# Reading an Antibody Interface on a Rieske Protein

The surface this antibody Fv covers, on a Rieske domain-containing protein from Alcanivorax, combines largely hydrophobic strand side chains, an aspartate in a helix, and loops rich in charged and aromatic residues.

Target sequence: MFHRLVRTMDLYDGLRMPVRVGRDELLLIHEDGQTWLVQRRCPHADFPLDRCTVSGSQLRCPGHGMEFSLRTGQCLTASYRLEQYRIDYDGPWLGVEA

Starting Fv: VH: EVQLVQSGAEVKKPGSSVKVSCKASGGTFSVYEDSWVRQAPGQGLEWMGAIIPISDLINYAQKFQGRVTITADESTSTAYMELSSLRSEDTAVYYCARMNFRLYAFDYWGQGTLVTVSS VL: NFMLTQPHSVSESPGKTVTISCTRSSGSIDGGYVQWYQQRPGSAPTTVIYENNKRPSGVPDRFSGSIDSSSNSASLTISGLKTEDEADYYCQSEDGMSDDKIFGGGTKLTVL

The predicted pose of the binder on its target:
Amino acid sequence: MFHRLVRTMDLYDGLRMPVRVGRDELLLIHEDGQTWLVQRRCPHADFPLDRCTVSGSQLRCPGHGMEFSLRTGQCLTASYRLEQYRIDYDGPWLGVEA
Amino acid sequence: EVQLVQSGAEVKKPGSSVKVSCKASGGTFSVYEDSWVRQAPGQGLEWMGAIIPISDLINYAQKFQGRVTITADESTSTAYMELSSLRSEDTAVYYCARMNFRLYAFDYWGQGTLVTVSS
Amino acid sequence: NFMLTQPHSVSESPGKTVTISCTRSSGSIDGGYVQWYQQRPGSAPTTVIYENNKRPSGVPDRFSGSIDSSSNSASLTISGLKTEDEADYYCQSEDGMSDDKIFGGGTKLTVL
């Protein structure tokens, strides 16, 4: 089932929107013309990523400064993994198949 | 320019429920959060909960968990807040307020709905 | 959750400067952005400061916001006070873990 998250015309650099897909709380991120959908909470200490910094396809958690690749989900300094979700498009809508 | 228009004042008895509506007009963004904030006479602002309509993500303040229900109807651009098991201390002006995620602050406020709970 | 404590009232003369404090009871003030709202009698609130120190379009630059980590507080400063600034002012922040919005108790500003 396709879950609509946002119209593509409403995307802007710096967007950090929490969303719910089924039971999962996720975070929609748009930066530098790219869009990602990740788990909302840092896998290290469950801190919300709502105010994360994104640069160069890397995400920095605002809690303890853990950094993750948005390409792979891997933490740069430890064995944590940031879960990522595939986004899809249906007409003007960005969403996810669940 | 977004305008938020709320339903009219209500007088309720203790133990009953009230449902307040908040209809939005103007604006084209799908990226927003609608909150409900109340203000008892002579008192401060108290956040009750919020909904992100596009994703149906709902948060309730711990104080109101179990008594408040927040919903939205995207087809009519209307959010709803229902408060059950009313008590006299629930007498307040109830506001809807919209957050644009660009600001992380309440950009637009409804005019307020007075709910009076009296025996 | 934490509490935000504001003075109940402040007063100052036209043309002067006033500062309204907002002290966080637990956790760091840096753990969430602070907003400030102005509410005139009989009206809904309006935003005067967001993200600690930013002004929405149309808010005069005599309104400023700041954070002080050492006192665990935020401040709203209004310089060049005008009689139209007489209102209630609320700080607001959020609990980063629960995403709850927390309002301060409010401060009545009187311009005499």

Every structure and binding effect here is a computational prediction, with no experimental measurement behind it. Numbering runs sequentially along each chain rather than by an antibody scheme. Binder residues are marked VH or VL, and unmarked residues are the target's. Each candidate is built on and compared with the current lead, initially the starting Fv.

## The central strand and the region around D10

VH I52 rests on P18, VH F101 covers M17 and P18, and VH Y104 hydrogen-bonds to the R16 backbone. What follows from VH I52T, VH F101L and VH Y104F together?

Prediction: The modelled interface deteriorates, and no reliable pose emerges. Reduced hydrophobic cover and the missing tyrosine hydroxyl are both plausible causes.

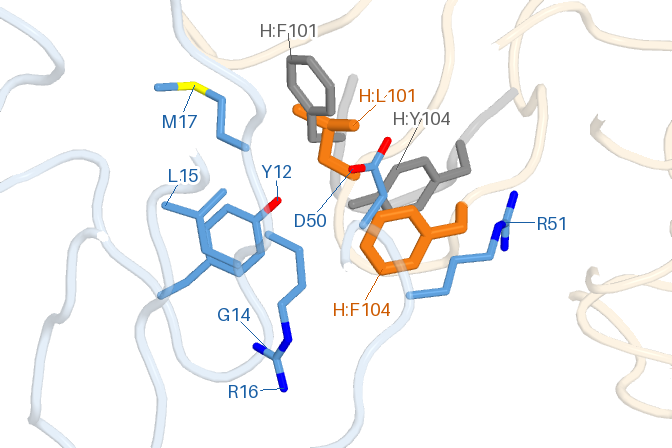
VH F101L and VH Y104F near R16, M17 and R51, with old side chains gray, new ones orange and target residues blue. In every panel, a dashed line is a polar contact in that particular model; the text counts only contacts that most of the models share.

VH S30 hydrogen-bonds to D10 through both backbone and side chain, while VL G32 just grazes R51. How do VH S30I and VL G32L fare?

Prediction: This candidate is inferior by the score. Its placement is uncertain, though isoleucine has no hydroxyl to offer D10, which may contribute.

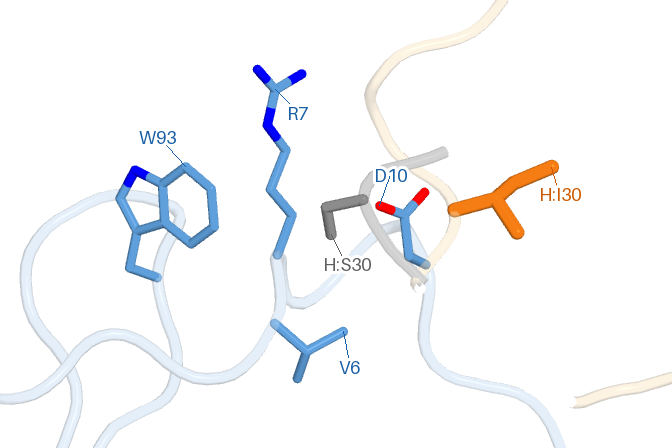
VH S30I, laid onto the lead's pose, beside R7, D10 and W93.

Suppose the same serine changes through VH S30R, alongside VH R102W, where the old arginine lies against Y12 and bonds to it through its own backbone. What happens?

Prediction: The modelled interface worsens. Without a dependable pose, disruption at D10 cannot be told apart from a poor fit of tryptophan at Y12.

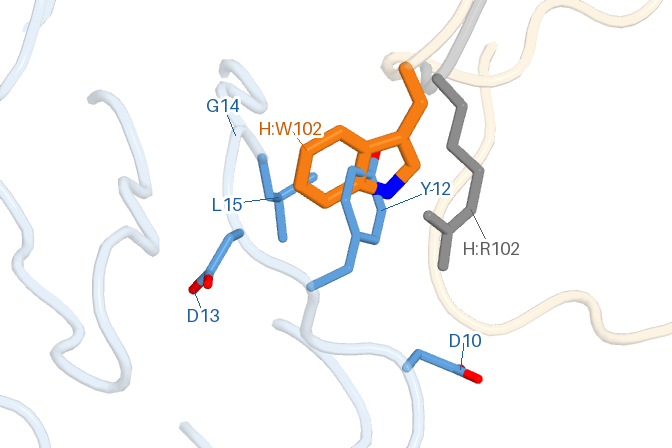
VH R102W, superposed on the lead's pose, near Y12, D13 and G14.

## The loops facing VL

VL Y33 leans on R51, and VL M97 contacts F47 while its backbone bonds to R41. What do VL Y33D and VL M97G do?

Prediction: The result is inferior by the score, with its geometry unresolved. Glycine may leave F47 uncovered.

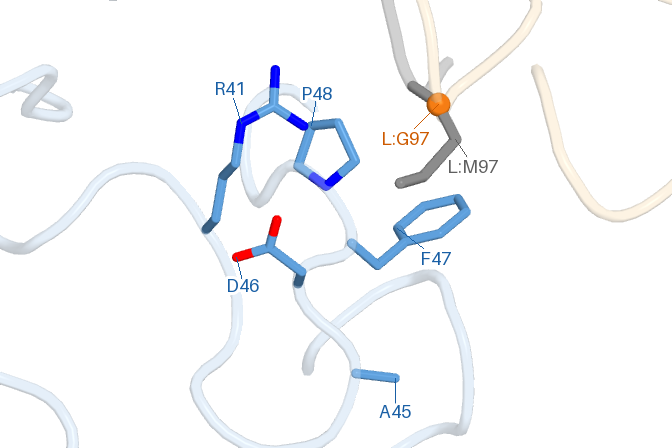
VL M97G beside R41, F47 and P48.

What if those same contacts are changed by VL Y33D with VL M97F?

Prediction: The modelled interface holds about level, and the current lead stays. VL D33 forms a salt bridge with R51, and VL F97 packs against D46, F47 and P48, though the R41 bond and the contact of VH L57 with V19 disappear. Only VL position 97 differs from the previous candidate, so phenylalanine outperforms glycine here, probably by covering the loop.

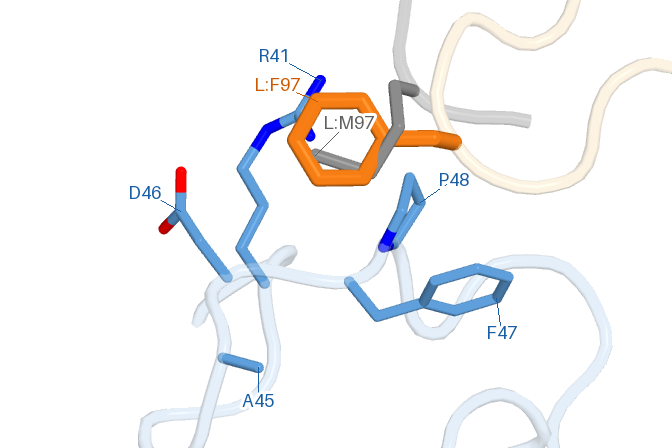
VL M97F beside D46, F47 and P48.

## The strand backbones and their surroundings

VH F29 only brushes D10, and VH S55 sits against V19. Where do VH F29S and VH S55Q take the design?

Prediction: The modelled interface improves, and both mutations enter the current lead. VH Q55 keeps the V19 contact and hydrogen-bonds to the backbones of L5 and R20. VH S29 skims R7 and D10, while VH I54 loses L5. The new bonds are a likely explanation, although neither mutation is tested alone.

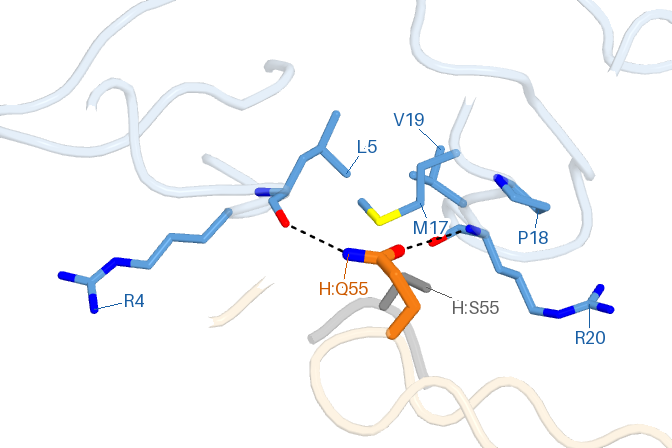
VH S55Q among L5, V19 and R20.

VH S29 is peripheral, VH R102 engages Y12, and VL E94 forms a salt bridge with R51. What comes of VH S29R, VH R102V and VL E94H?

Prediction: The modelled interface deteriorates sharply, leaving no trustworthy pose. Removing a negative partner for R51 and shortening the side chain at Y12 could both be costly.

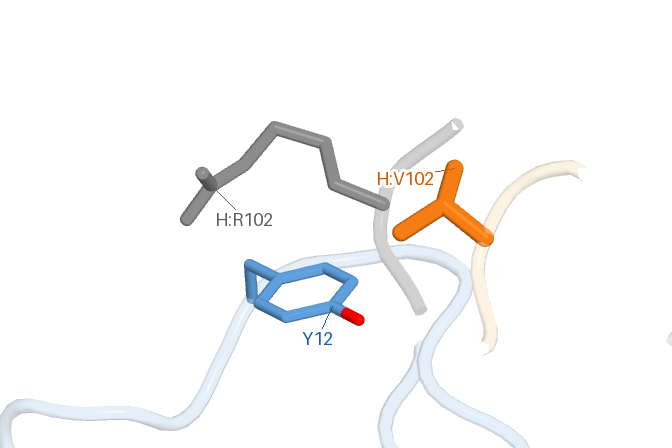
VH R102V next to Y12.

In the current lead, VH V31 nestles against V6, D10 and M17, and VL M97 touches F47. How do VH V31N and VL M97S compare?

Prediction: They are far inferior by the score. The new contacts cannot be assigned, but polar side chains probably suit these largely greasy patches poorly.

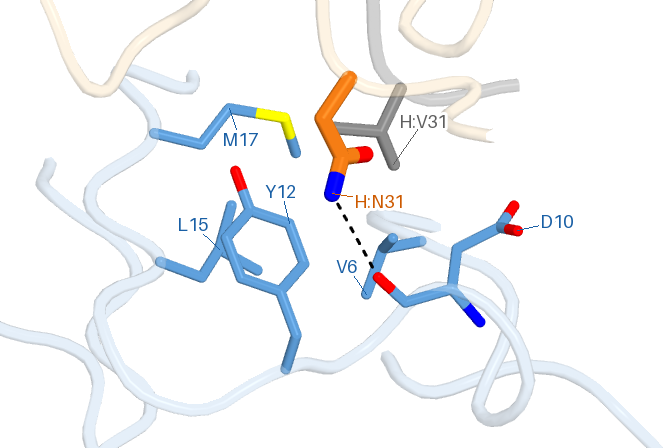
VH V31N among V6, D10, L15 and M17.

VH Q55 bridges the L5 and R20 backbones, VH L57 meets P18, and VH R102 holds Y12. What is the effect of VH Q55H, VH L57T and VH R102L?

Prediction: The modelled interface deteriorates. VH H55 keeps the L5 bond and contacts L5, M17 and V19, but loses the R20 bond. VH T57 scarcely reaches R20, and VH L102 lies against Y12 and G14 without the backbone bond. The added packing apparently fails to repay these losses.

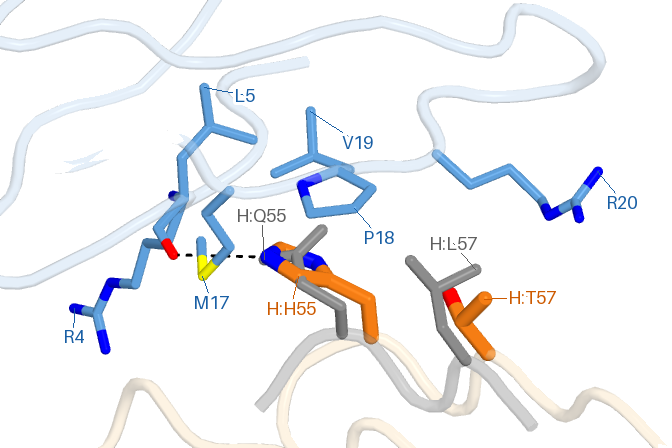
VH Q55H and VH L57T near L5, P18 and R20.

Like VH Q55, VH Y104 bonds to target backbone, in its case at R16, and it also rests on R51. What about VH Q55V with VH Y104D?

Prediction: By the score, this pair is much inferior, and its pose is unsettled. Valine's side chain cannot hydrogen-bond and aspartate lacks tyrosine's reach, so two anchors may be lost together.

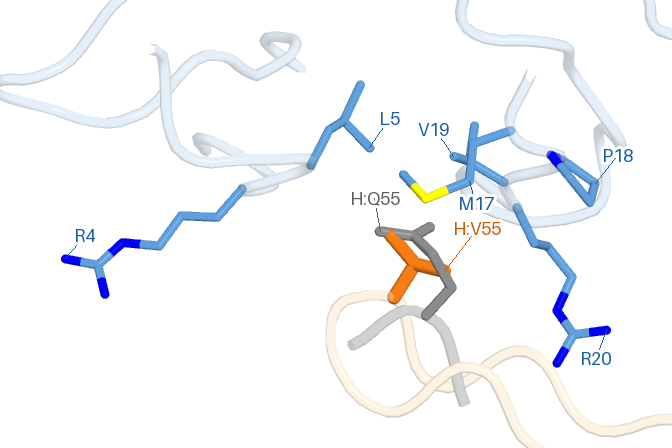
VH Q55V near L5, V19 and R20.

Those two positions change again in VH Q55I and VH Y104G, while VH I52F replaces the isoleucine on P18. How does the interface respond?

Prediction: The modelled interface deteriorates greatly. No arrangement is reliable enough to inspect, but lost hydrogen bonds, a gap left by glycine or crowding at P18 could be responsible.

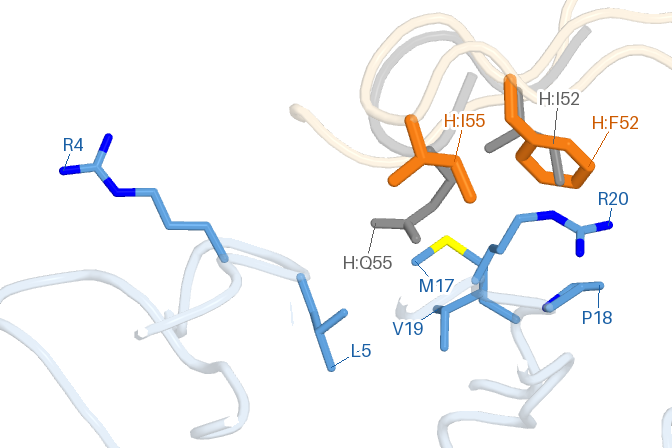
VH Q55I and VH I52F, overlaid on the lead's pose, near M17, P18 and V19.

## Across the site, from R7 to P48

VH S30 bonds to D10, VH F101 touches M17 and makes a backbone bond to Y12, and VL M97 meets F47. What do VH S30R, VH F101W and VL M97D bring?

Prediction: The candidate is inferior by the score. VH R30 presses against the like-charged R7, VH W101 spans R16, M17 and P18, and VL D97 hardly reaches R41. Hydrogen bonds from VH T28 to R7 and VH Q55 to R20 vanish, as does the contact of VH L57 with P18. Uncovering F47 may add to the cost.

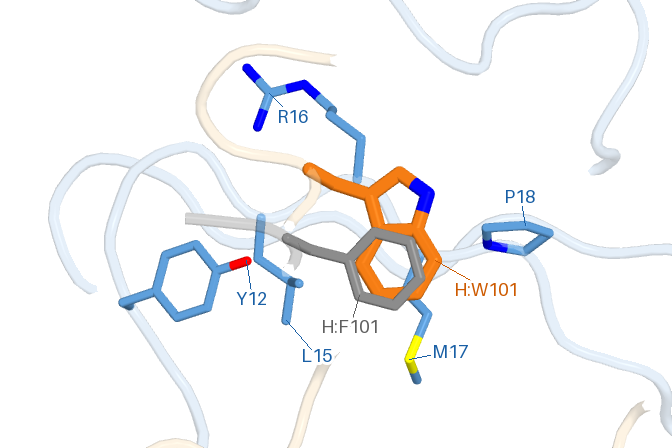
VH F101W beside R16, M17 and P18.

VL G96 makes only glancing contact with R41 and P48. What if VL G96Y accompanies VH S30R, which again replaces the serine bonded to D10?

Prediction: The modelled interface improves, and this becomes the current lead. VL Y96 packs against P48 and bonds to R41 through its backbone, while VH R30 again abuts R7. VH Q55 gains packing with L5 and M17, and VH F101 gains a backbone bond to R16. The VH T28 bond to R7, the VH Q55 bond to R20 and the VH I52 contact with P18 are lost. Tyrosine filling unused space seems the likelier benefit, though no candidate isolates it.

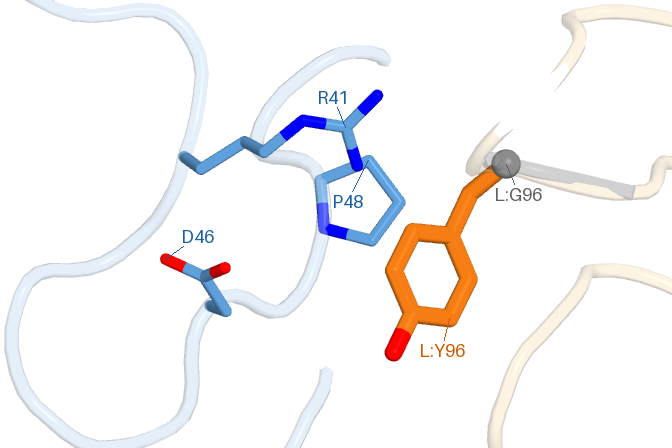
VL G96Y near R41, D46 and P48, with the old binder laid onto the new pose.

## The strands facing CDR-H2

VH Q55 now bonds to the L5 backbone and contacts L5, M17 and V19, while VH N100 lightly touches Y12. How do VH Q55T and VH N100T perform?

Prediction: They prove inferior by the score. VH T55 retains only V19, and VH T100 makes a backbone bond to Y12. VH I52 gains M17 and P18, and VH L57 gains P18, but VH F101 loses its R16 bond and VH R102 its G14 contact. Having no backbone bond at VH position 55 may help tip the balance.

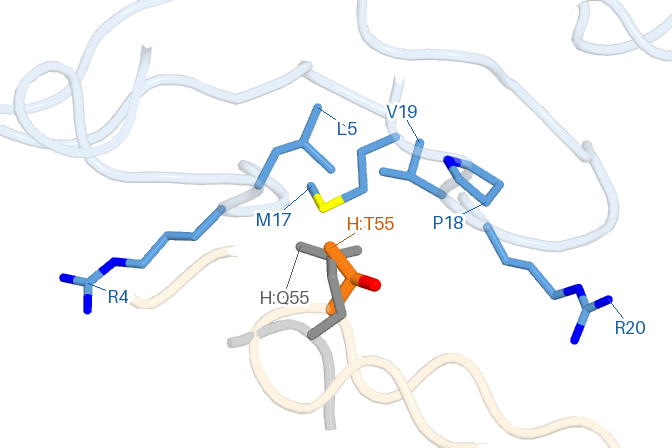
VH Q55T among L5, M17 and V19.

VH R30 lies against R7, VH I54 contacts V6 and W93, and VH Q55 still bonds to L5. What results from VH R30S, VH I54V and VH Q55S?

Prediction: The modelled interface improves greatly, and all three mutations are kept. VH S30 regains its D10 bonds, bonds to the R7 backbone and touches W93. VH V54 fits against L5 and W93, while VH S55 contacts V19 and R20 and bonds to the R20 backbone. VH D56 also bonds to R20, VH I52 recovers P18, and VH V31 trades D10 for L15, although the VH F101 bond to R16 and the VH R102 contact with G14 go. Relief of charge repulsion and closer seating of smaller side chains may act together.

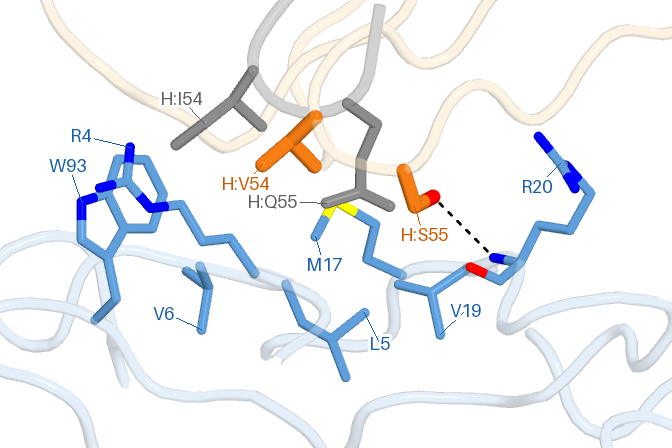
VH Q55S and VH I54V among L5, V19, R20 and W93.

## The whole interface

This last candidate is the best of the series, far superior to the start by the score and with a confidently predicted interface. Both serines are back to their starting identities, so the net mutations are VH F29S, VH I54V and VL G96Y.

Final Fv: VH: EVQLVQSGAEVKKPGSSVKVSCKASGGTSSVYEDSWVRQAPGQGLEWMGAIIPVSDLINYAQKFQGRVTITADESTSTAYMELSSLRSEDTAVYYCARMNFRLYAFDYWGQGTLVTVSS VL: NFMLTQPHSVSESPGKTVTISCTRSSGSIDGGYVQWYQQRPGSAPTTVIYENNKRPSGVPDRFSGSIDSSSNSASLTISGLKTEDEADYYCQSEDYMSDDKIFGGGTKLTVL

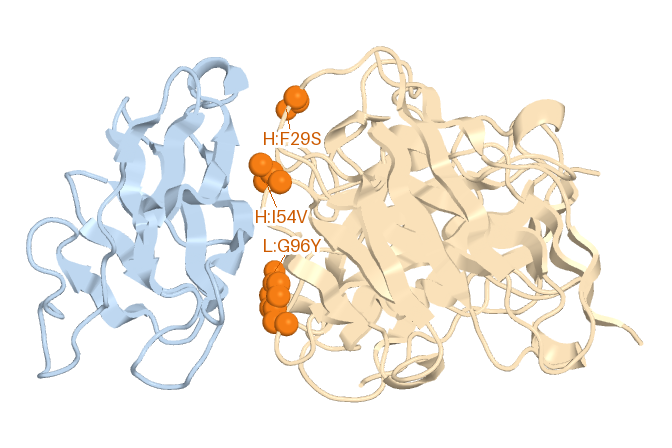
The final complex, with the target pale blue, the binder pale orange and side chains that differ from the start as orange spheres.

What does this target want from a binder? Along the strands, the predictions favor hydrophobic cover: VH V31, VH I52 and VH F101 over the patch of L15, M17 and P18, VH V54 at L5 and W93, and VH L57 along P18 to R20. They favor small hydrogen-bonding side chains beside it, with VH S30 at D10 and VH S55 at the R20 backbone, although glutamine can also make the latter bond.

On the loops, the favored design places aromatic VL Y96 across F47, P48 and R51, sets VL Y33 and VH Y104 against R51, and keeps VH R102 on Y12. Acidic residues answer the target's arginines: VH D56 pairs with R20, VL E94 with R51, and VL D99 with R40 and R41.

The predictions argue against positive charge beside R7, polar replacements on the hydrophobic patch, stripping the ring from VH Y104, and leaving F47 bare. Every candidate with valine, isoleucine or threonine at VH position 55 also falls behind. Since these mutations come in combinations, each preference is an inference from the series.